Design review of a minibinder against a complement C1r Sushi domain

A surface made mostly of loops poses a mixed chemical problem. At this site on the Sushi domain of the complement C1r subcomponent from Pongo abelii, charged side chains lie among prolines, tyrosines and exposed backbone. A binder has to cover the nonpolar patches while finding partners for the polar groups it takes out of water.

Target sequence: KDCGQPRNLPNGAFRYTTTMGVNTYKARIQYYCHKPYYKMQTRAGSRESEQGVYTCTAQGIWKNEQKGEKIPRCLP

The starting design is a helical minibinder of 93 residues: SGGGLVSEYSLKQWDDEDIEYLEEMLAPQDRMIRLYKRKIKAVDKNLSGKARAARRAELMENLAQSKKGKRNTKEMLREARAAVAIRKARAAG

Predicted structure:
């Protein structure tokens, strides 16, 4: 399955933690916000390093274990 | 709307809260663009030689990232507004 190009964040970006540019099953990216002016909106008990991790699932979608399909939000 | 590219993924991704979020990011993005422009002016005024070149390059990169971020926000707004409009029309029946 191919999940397609990950979406860019308005006030952040992503990087591959697996092979760069590969968007197929089990590919993994890390979203981050442009510091120091923007911080990732996180749920209680979660860290940016966890809520920013998205993996290409067998269903062909980028998914975070906690946030699901929604991309992260970077807050000023 | 921005190109009529409303996929089933977009219909699931976007809601009214996302539109609010994206709309609220435009002002901070404009402020950051102005801030970096001011910092570049200060570098050009106060530094010279290699120090100027190094700092200026860093600030120009930050400015470029901020401008790209604003373009991305506008593109996402067009997509989100189109997706939410379709979803609301489907819900209204």
């Amino acid at each position: 399955k191919d999940c397609g190009q990950p979406r860019n964040l308005p006030n952040g970006a992503f990087r591959y933690t697996t092979t760069m540019g590969v968007n197929t099953y089990k590919a993994r990216i890390q979203y981050y916000c442009h510091k120091p002016y923007y911080k990732m909106q996180t749920r209680a008990g979660s860290r940016e390093s966890e809520q920013g991790v998205y993996t290409c699932t067998a269903q062909g979608i980028w998914k975070n274990e906690q946030k699901g399909e929604k991309i992260p939000r970077c807050l000023p | 709307s921005g190109g009529g590219l409303v996929s089933e993924y977009s219909l699931k991704q976007w809601d009214d809260e996302d539109i609010e979020y994206l709309e609220e990011m435009l002002a901070p993005q404009d402020r950051m663009i102005r801030l970096y422009k001011r910092k570049i002016k200060a570098v050009d005024k106060n530094l010279s030689g290699k120090a100027r070149a190094a700092r200026r390059a860093e600030l120009m990169e930050n400015l470029a990232q901020s401008k790209k971020g604003k373009r991305n926000t506008k593109e996402m707004l067009r997509e989100a507004r189109a997706a939410v409009a379709i979803r609301k029309a489907r819900a209204a029946g």

All structures and outcomes here are computed rather than measured, with the effect of each change inferred from a predicted complex. Each design is made from, and compared with, the best one so far, called the parent.

Variant Y21M has lower predicted affinity for the target than the starting design. In the binder's second helix, Tyr21 lies against target Arg73, Cys74 and Leu75 and hydrogen bonds to the Cys74 backbone. With methionine, the binder cannot be placed reliably. Methionine has neither the ring nor the hydroxyl, and either loss could account for the result. The starting design remains the parent.

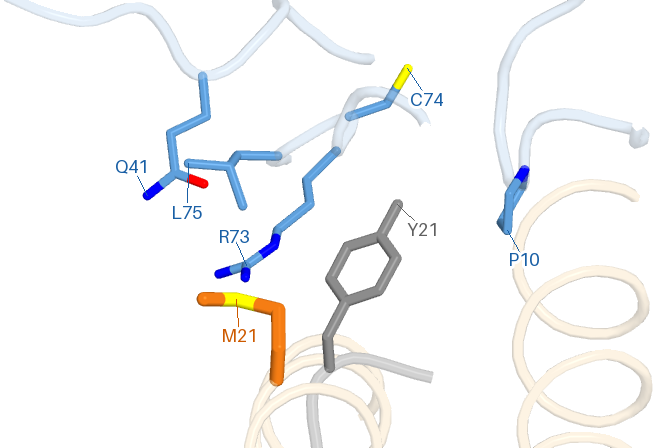
Y21M is shown with the old side chain in gray, the new one in orange, and target residues including Arg73, Cys74 and Leu75 in blue. Dashes in these pictures mark polar contacts in a single prediction; the description keeps to bonds found in a majority of the models.

K12I/G69N is evaluated for its effect on binding, and the prediction is favorable. In the binder's first helix, Lys12 only grazes target Glu69, whereas isoleucine rests against it. In the third helix, Gly69 has marginal contact with target Pro10, and the asparagine replacing it hydrogen bonds to target His34. Binder Ser10 also gains a hydrogen bond to target Arg7. This design cannot apportion the credit, and both changes pass into the new parent.

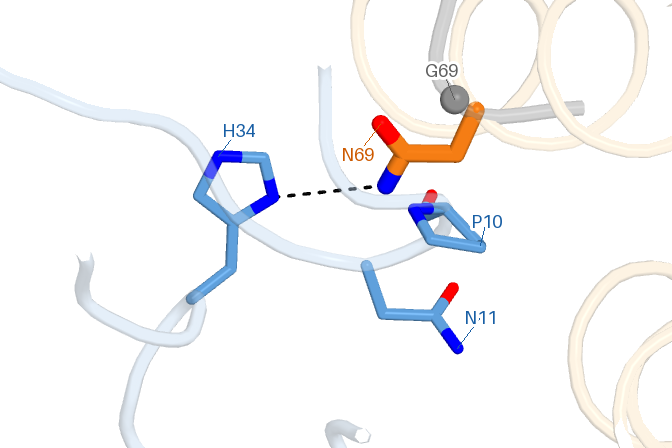
G69N is shown beside target Pro10, Asn11 and His34.

Should N72K be adopted, the target is expected to be held far more weakly. Binder Asn72, in the third helix, makes light contact with target Asn8, and the lysine variant yields no dependable complex. So faint a contact does not explain so large a loss, though a longer, positive side chain may be hard to accommodate beside this target loop. Asn72 stays.

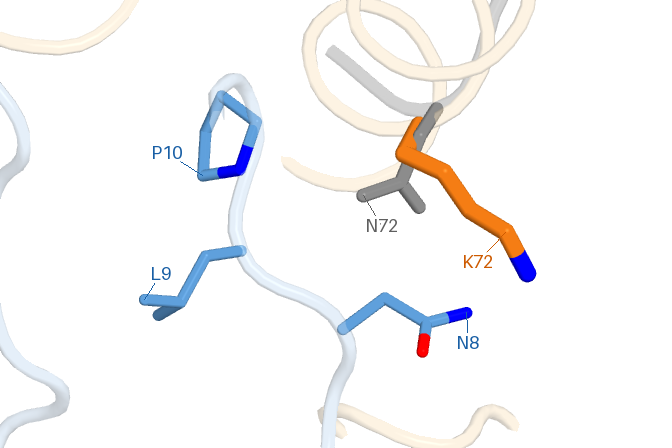
N72K is laid onto the parent's pose near target Asn8, Leu9 and Pro10.

Variant M25I is similar to the parent in predicted affinity. Met25, in the binder's second helix, rests on target Pro76, while isoleucine meets target Pro10. The first helix also rearranges its contacts: binder residues 8 to 10 engage target Gln5, while Tyr9 leaves target Ile61, and Ser10 and Gln13 lose hydrogen bonds to target Arg7 and the Glu69 backbone, respectively. The gains and losses appear to cancel, and the parent keeps methionine.

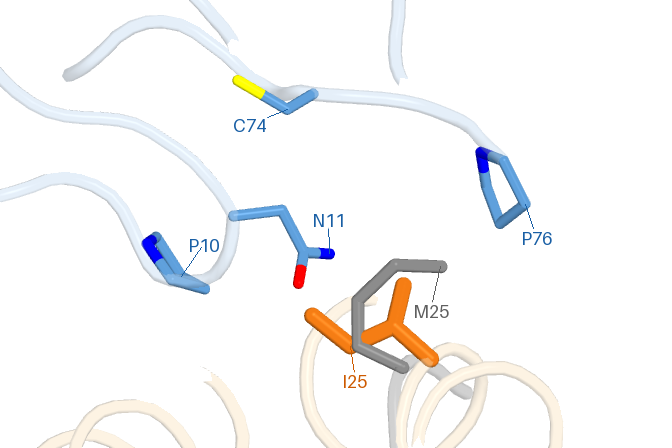
M25I is shown among target Pro10, Asn11, Cys74 and Pro76.

For Q13Y, the computed effect on binding is favorable. Gln13, at the end of the binder's first helix, contacts target Arg7 and hydrogen bonds to it, to the Glu69 backbone and, through its own backbone, to Lys70. Tyrosine gives up the hydrogen bond to Arg7 but keeps the others, adds one to the target Ile71 backbone, and lies against Arg7, Glu69 and Lys70. Its ring probably suits the hydrocarbon stems of these charged residues. Nearby, binder Tyr9 gains a hydrogen bond to target Glu69, and Ser10 loses its bond to target Arg7. This design becomes the parent.

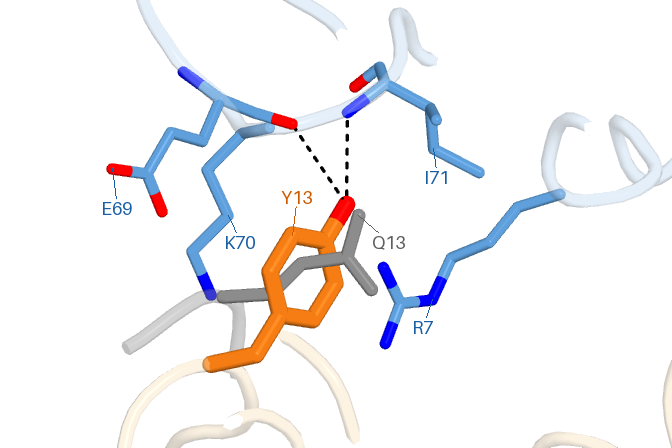
Q13Y is shown with target Arg7, Glu69, Lys70 and Ile71.

With P28L/L35W, the target is predicted to be held more weakly. Both positions lie in the binder's second helix. Leu28 keeps the proline's contact with target Pro76 and adds target Tyr38, but Trp35 only brushes target Tyr37, where leucine sits snugly. Binder Met25 shifts from target Pro76 to Pro10, which binder Tyr21 now also meets. The larger side chains may reseat the helix, although neither can be blamed alone. Both changes are dropped.

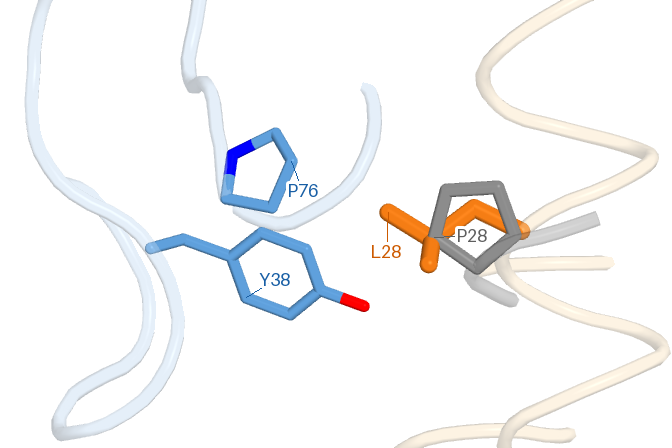
P28L is shown next to target Tyr38 and Pro76.

Variant D18S has far lower predicted affinity than the parent. Asp18, early in the binder's second helix, forms salt bridges with target Lys70 and Arg73, and with serine no convincing binding mode emerges. A short, neutral side chain cannot balance those positive charges, which suggests that the carboxylate is an anchor of the interface. The parent keeps it.

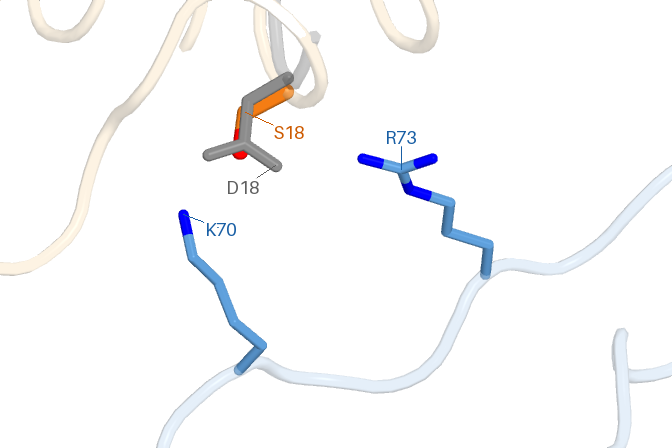
D18S is overlaid on the parent's pose with target Lys70 and Arg73.

Y13W/T73R is assessed for binding, and the prediction is strongly unfavorable. In the parent, Tyr13 is closely engaged with target Arg7 and the stretch from Glu69 to Ile71, while Thr73, in the binder's third helix, scarcely reaches target Pro10. The variant has no reliable placement. Tryptophan is bulkier than tyrosine and lacks its hydroxyl, and arginine adds both length and charge, so either change could be responsible. Neither is kept.

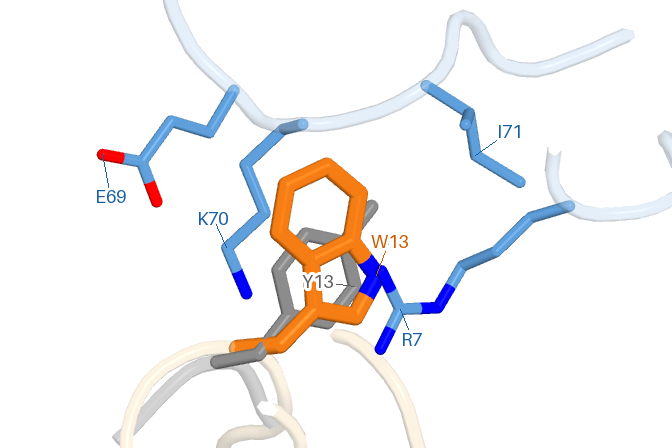
Y13W is laid onto the parent's pose beside target Arg7, Glu69, Lys70 and Ile71.

Should L35R be adopted, the target is expected to be held more tightly. Leucine and arginine at this position in the binder's second helix both lie against target Tyr37, so the contacts alone do not explain the gain. Arginine may interact favorably with the aromatic ring through its flat, charged tip while tolerating water better than leucine. The change is carried forward, joining K12I, Q13Y and G69N.

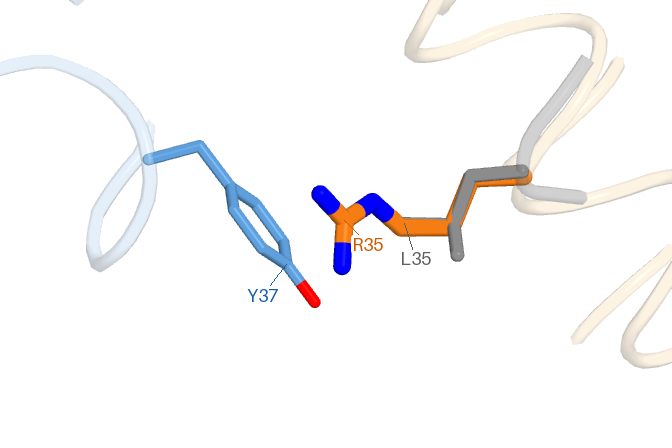
L35R is shown beside target Tyr37.

Variant D15E/M25L falls far below the parent in predicted affinity. Asp15, in the loop after the binder's first helix, forms a salt bridge with target Lys70, and binder Met25 covers target Pro76. Although the changes preserve charge and nonpolar character, the variant finds no well-defined position on the target. Length or shape evidently could matter at either site, but the two effects cannot be separated. The parent is unchanged.

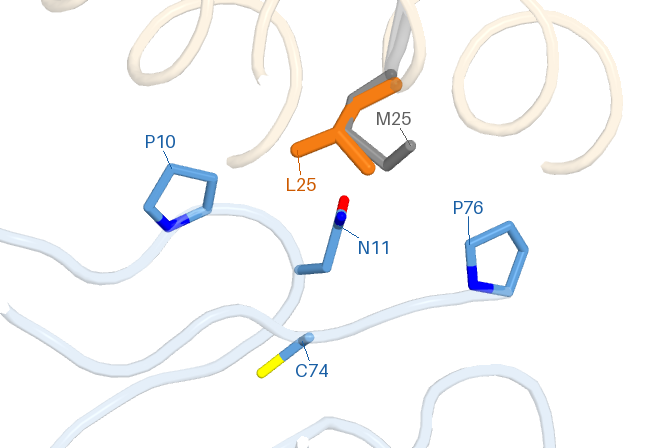
M25L is superimposed on the parent's pose with target Pro10, Asn11, Cys74 and Pro76.

For Y9K, the modelled effect on binding is strongly unfavorable. Tyr9, in the binder's first helix, lies against target Ile61 and Glu69 and hydrogen bonds to the latter. Lysine reaches instead to the backbone of target Asp2, Cys3 and Gly60. Binder Tyr13 picks up target Ile61 but loses its packing against Lys70 and its hydrogen bonds to the Glu69 and Ile71 backbone, while binder Leu22 gains target Pro10. The new contacts apparently fail to repay the disturbance, and Tyr9 stays.

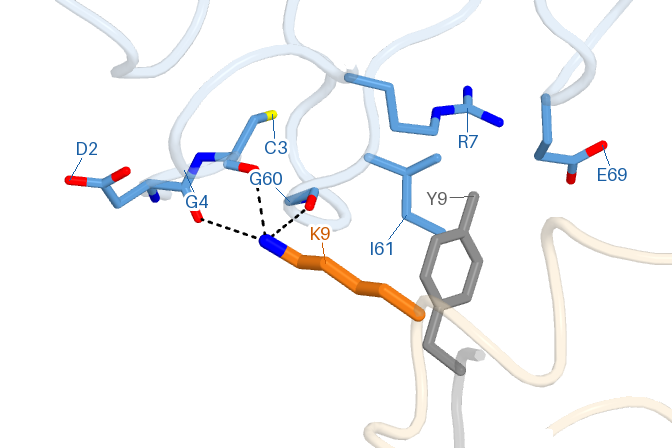
Y9K is shown with target residues including Asp2, Cys3, Gly60, Ile61 and Glu69.

With I12K, the target is predicted to be held about equally tightly. This restores the starting residue in the binder's first helix, where neither isoleucine nor lysine now keeps a consistent target contact. Binder Tyr13 loses its hydrogen bond to the target Glu69 backbone at no evident cost. The result suggests that G69N supplies the benefit of K12I/G69N, though the surrounding sequence has since changed. The parent retains Ile12.

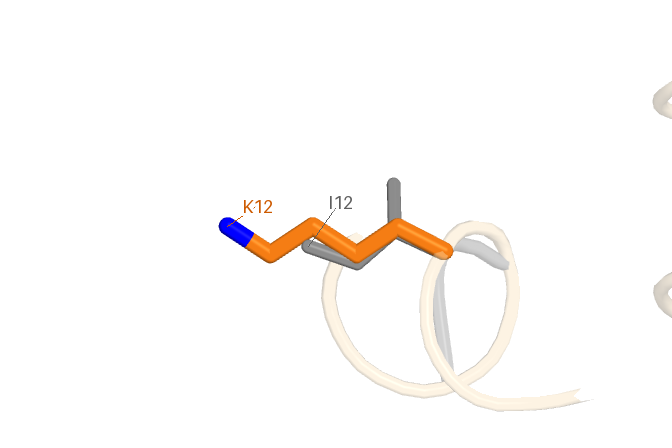
I12K is shown with no target residue close enough to be drawn.

Variant Y13T has much lower predicted affinity than the parent. Threonine only skims target Glu69 and Lys70, without the tyrosine's broad packing or hydrogen bonds. Binder Tyr9 moves from target Ile61 and Glu69 to Gln5 and Arg7, binder Glu8 pairs its backbone with that of target Gln5, and binder Asn69 loses a hydrogen bond it makes in the parent to the target Asn11 backbone. Threonine is probably too short to hold the first helix in its place, and the change is dropped.

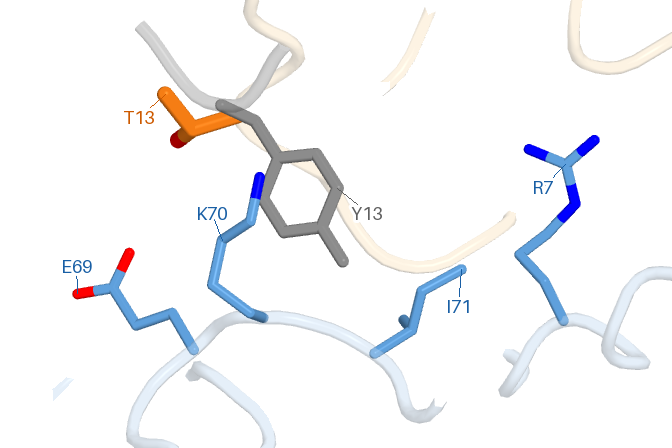
Y13T is shown near target Arg7, Glu69, Lys70 and Ile71.

T73R is evaluated alone, and its predicted effect on binding is strongly unfavorable. Binder Thr73 has little contact with target Pro10, yet arginine leaves no trustworthy complex. The likely difficulty is the bulk or charge introduced facing the target. Because this change is damaging by itself, the Y13W/T73R result says little about tryptophan at position 13. Thr73 is retained.

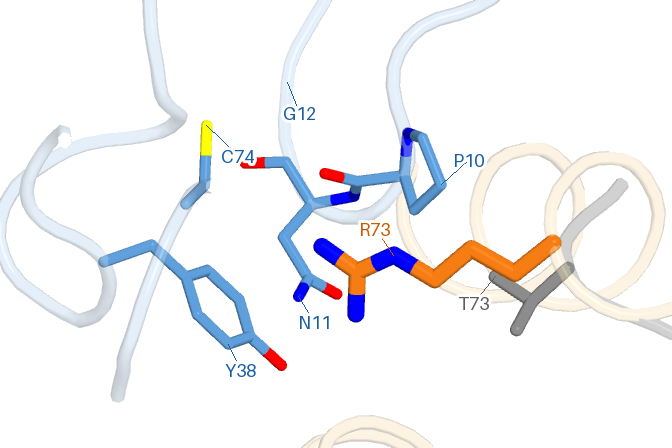
T73R is laid onto the parent's pose among target Pro10, Asn11, Gly12, Tyr38 and Cys74.

Should Y21M be adopted in the present parent, the target is expected to be held far more weakly. Binder Tyr21 rests against target Arg73 and Leu75 and hydrogen bonds to the Cys74 backbone. The variant docks differently, with Met21 against target Gln41. Methionine is thus disfavored in both backgrounds, which supports a role for the tyrosine in setting the binder's position. The parent stands.

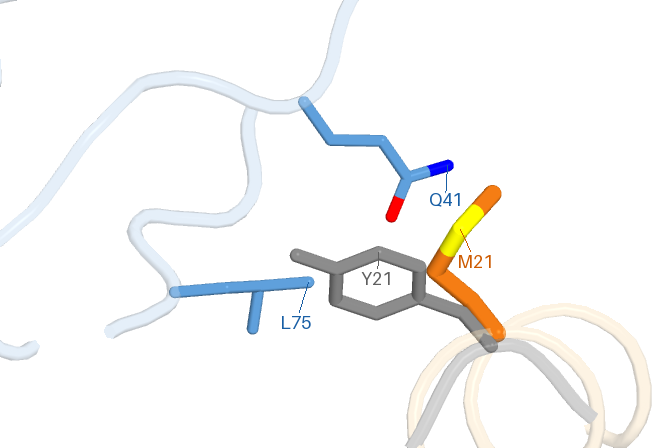
Y21M is shown with the old binder laid onto the new pose, beside target Gln41 and Leu75.

Variant M76K is far lower in predicted affinity than the parent. Met76, in the binder's third helix, covers target Pro10, and the lysine variant cannot be positioned with confidence. Lysine is similarly long and flexible, but it would bring a charge against a nonpolar ring that offers nothing to replace lost water. That mismatch is a plausible cause, and Met76 stays.

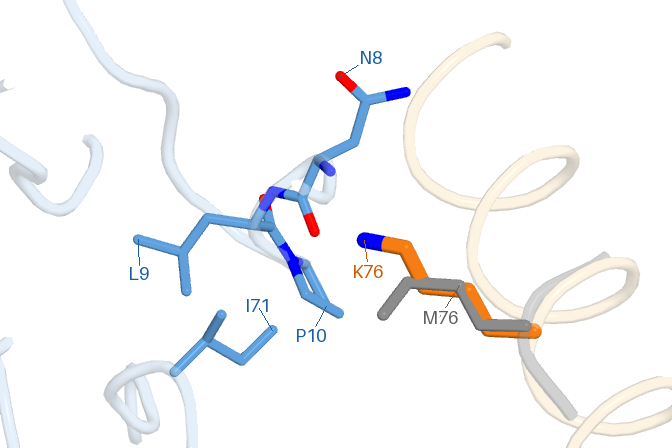
M76K is overlaid on the parent's pose near target Asn8, Leu9, Pro10 and Ile71.

For Y9D, the computed effect on binding is strongly unfavorable. Aspartate keeps no stable contact in place of those the tyrosine makes with target Ile61 and Glu69, and binder Tyr13 loses both its packing and its hydrogen bond with Glu69. Repulsion from that glutamate may contribute. Since lysine also fares badly here, however, loss of the tyrosine itself is the simpler explanation. The change is not kept.

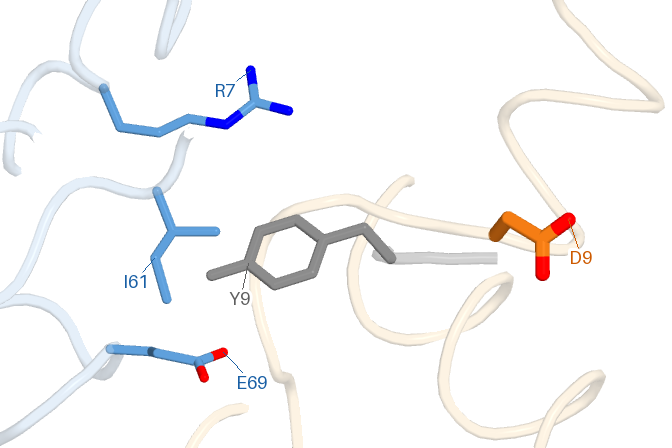
Y9D is shown with target Arg7, Ile61 and Glu69.

With M25V/R35V, the target is predicted to be held much more weakly. Binder Val25 gives up target Pro76 and only grazes Pro10 and Asn11, while Val35 loses the arginine's contact with target Tyr37. Binder Gln29 gains packing against target Asn11, but Asn69 loses its hydrogen bonds to that residue and Tyr21 comes away from target Leu75. Valine is short and a relatively poor helix former, either of which may matter, but the loss cannot be assigned to one position. Both changes are dropped.

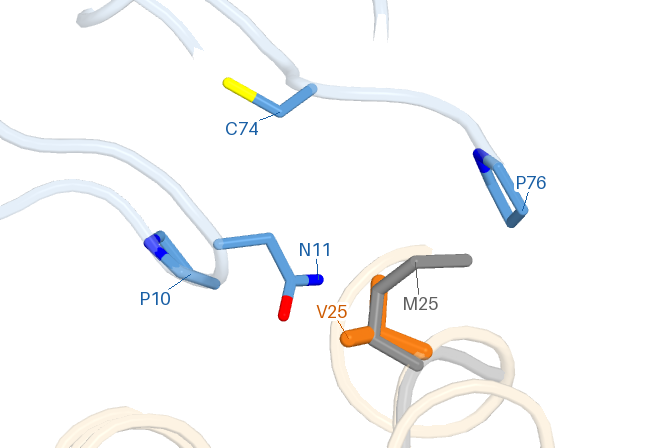
M25V is shown among target Pro10, Asn11, Cys74 and Pro76.

The best design overall carries K12I/Q13Y/L35R/G69N. Its predicted binding is far better than that of the starting design, and its interface is modelled with confidence.

Its sequence is: SGGGLVSEYSLIYWDDEDIEYLEEMLAPQDRMIRRYKRKIKAVDKNLSGKARAARRAELMENLAQSKKNKRNTKEMLREARAAVAIRKARAAG

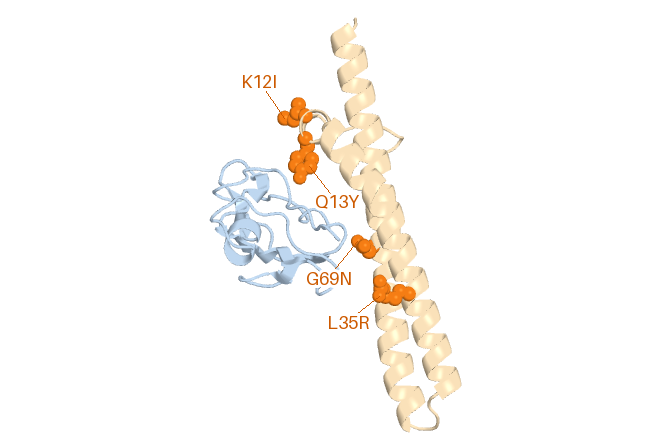
The whole final complex is shown with the target in pale blue, the binder in pale orange, and the side chains that differ from the start as orange spheres.

The predictions favor a binder with tyrosines at positions 9, 13 and 21, each combining broad packing with hydrogen bonding. Tyr9 covers target Ile61 and Glu69, Tyr13 spans target Arg7 and Glu69 to Ile71, and Tyr21 lies along target Arg73 to Leu75. They also favor aspartate at position 18, facing target Lys70 and Arg73. Binder Asp15 and Glu79 add salt bridges to target Lys70 and Arg7, respectively, although neither is tested alone.

Against the target prolines, the predictions favor nonpolar side chains, with methionine at binder position 76 and methionine or isoleucine at 25. Arginine is preferred to leucine at 35, beside target Tyr37. Asparagine appears to suit 69 and 72, which in the best design hydrogen bond to target Asn11 and Asn8. Position 12 accepts isoleucine or lysine. Binder Trp14, Pro28, Gln29 and Met32 complete the modelled interface, with their individual contributions unknown.

The changes the predictions argue against are nonaromatic replacements for the interface tyrosines, removal of the charge at 18, and long, positive side chains at 72, 73 or 76, where the third helix faces the target loop from Asn8 to Pro10.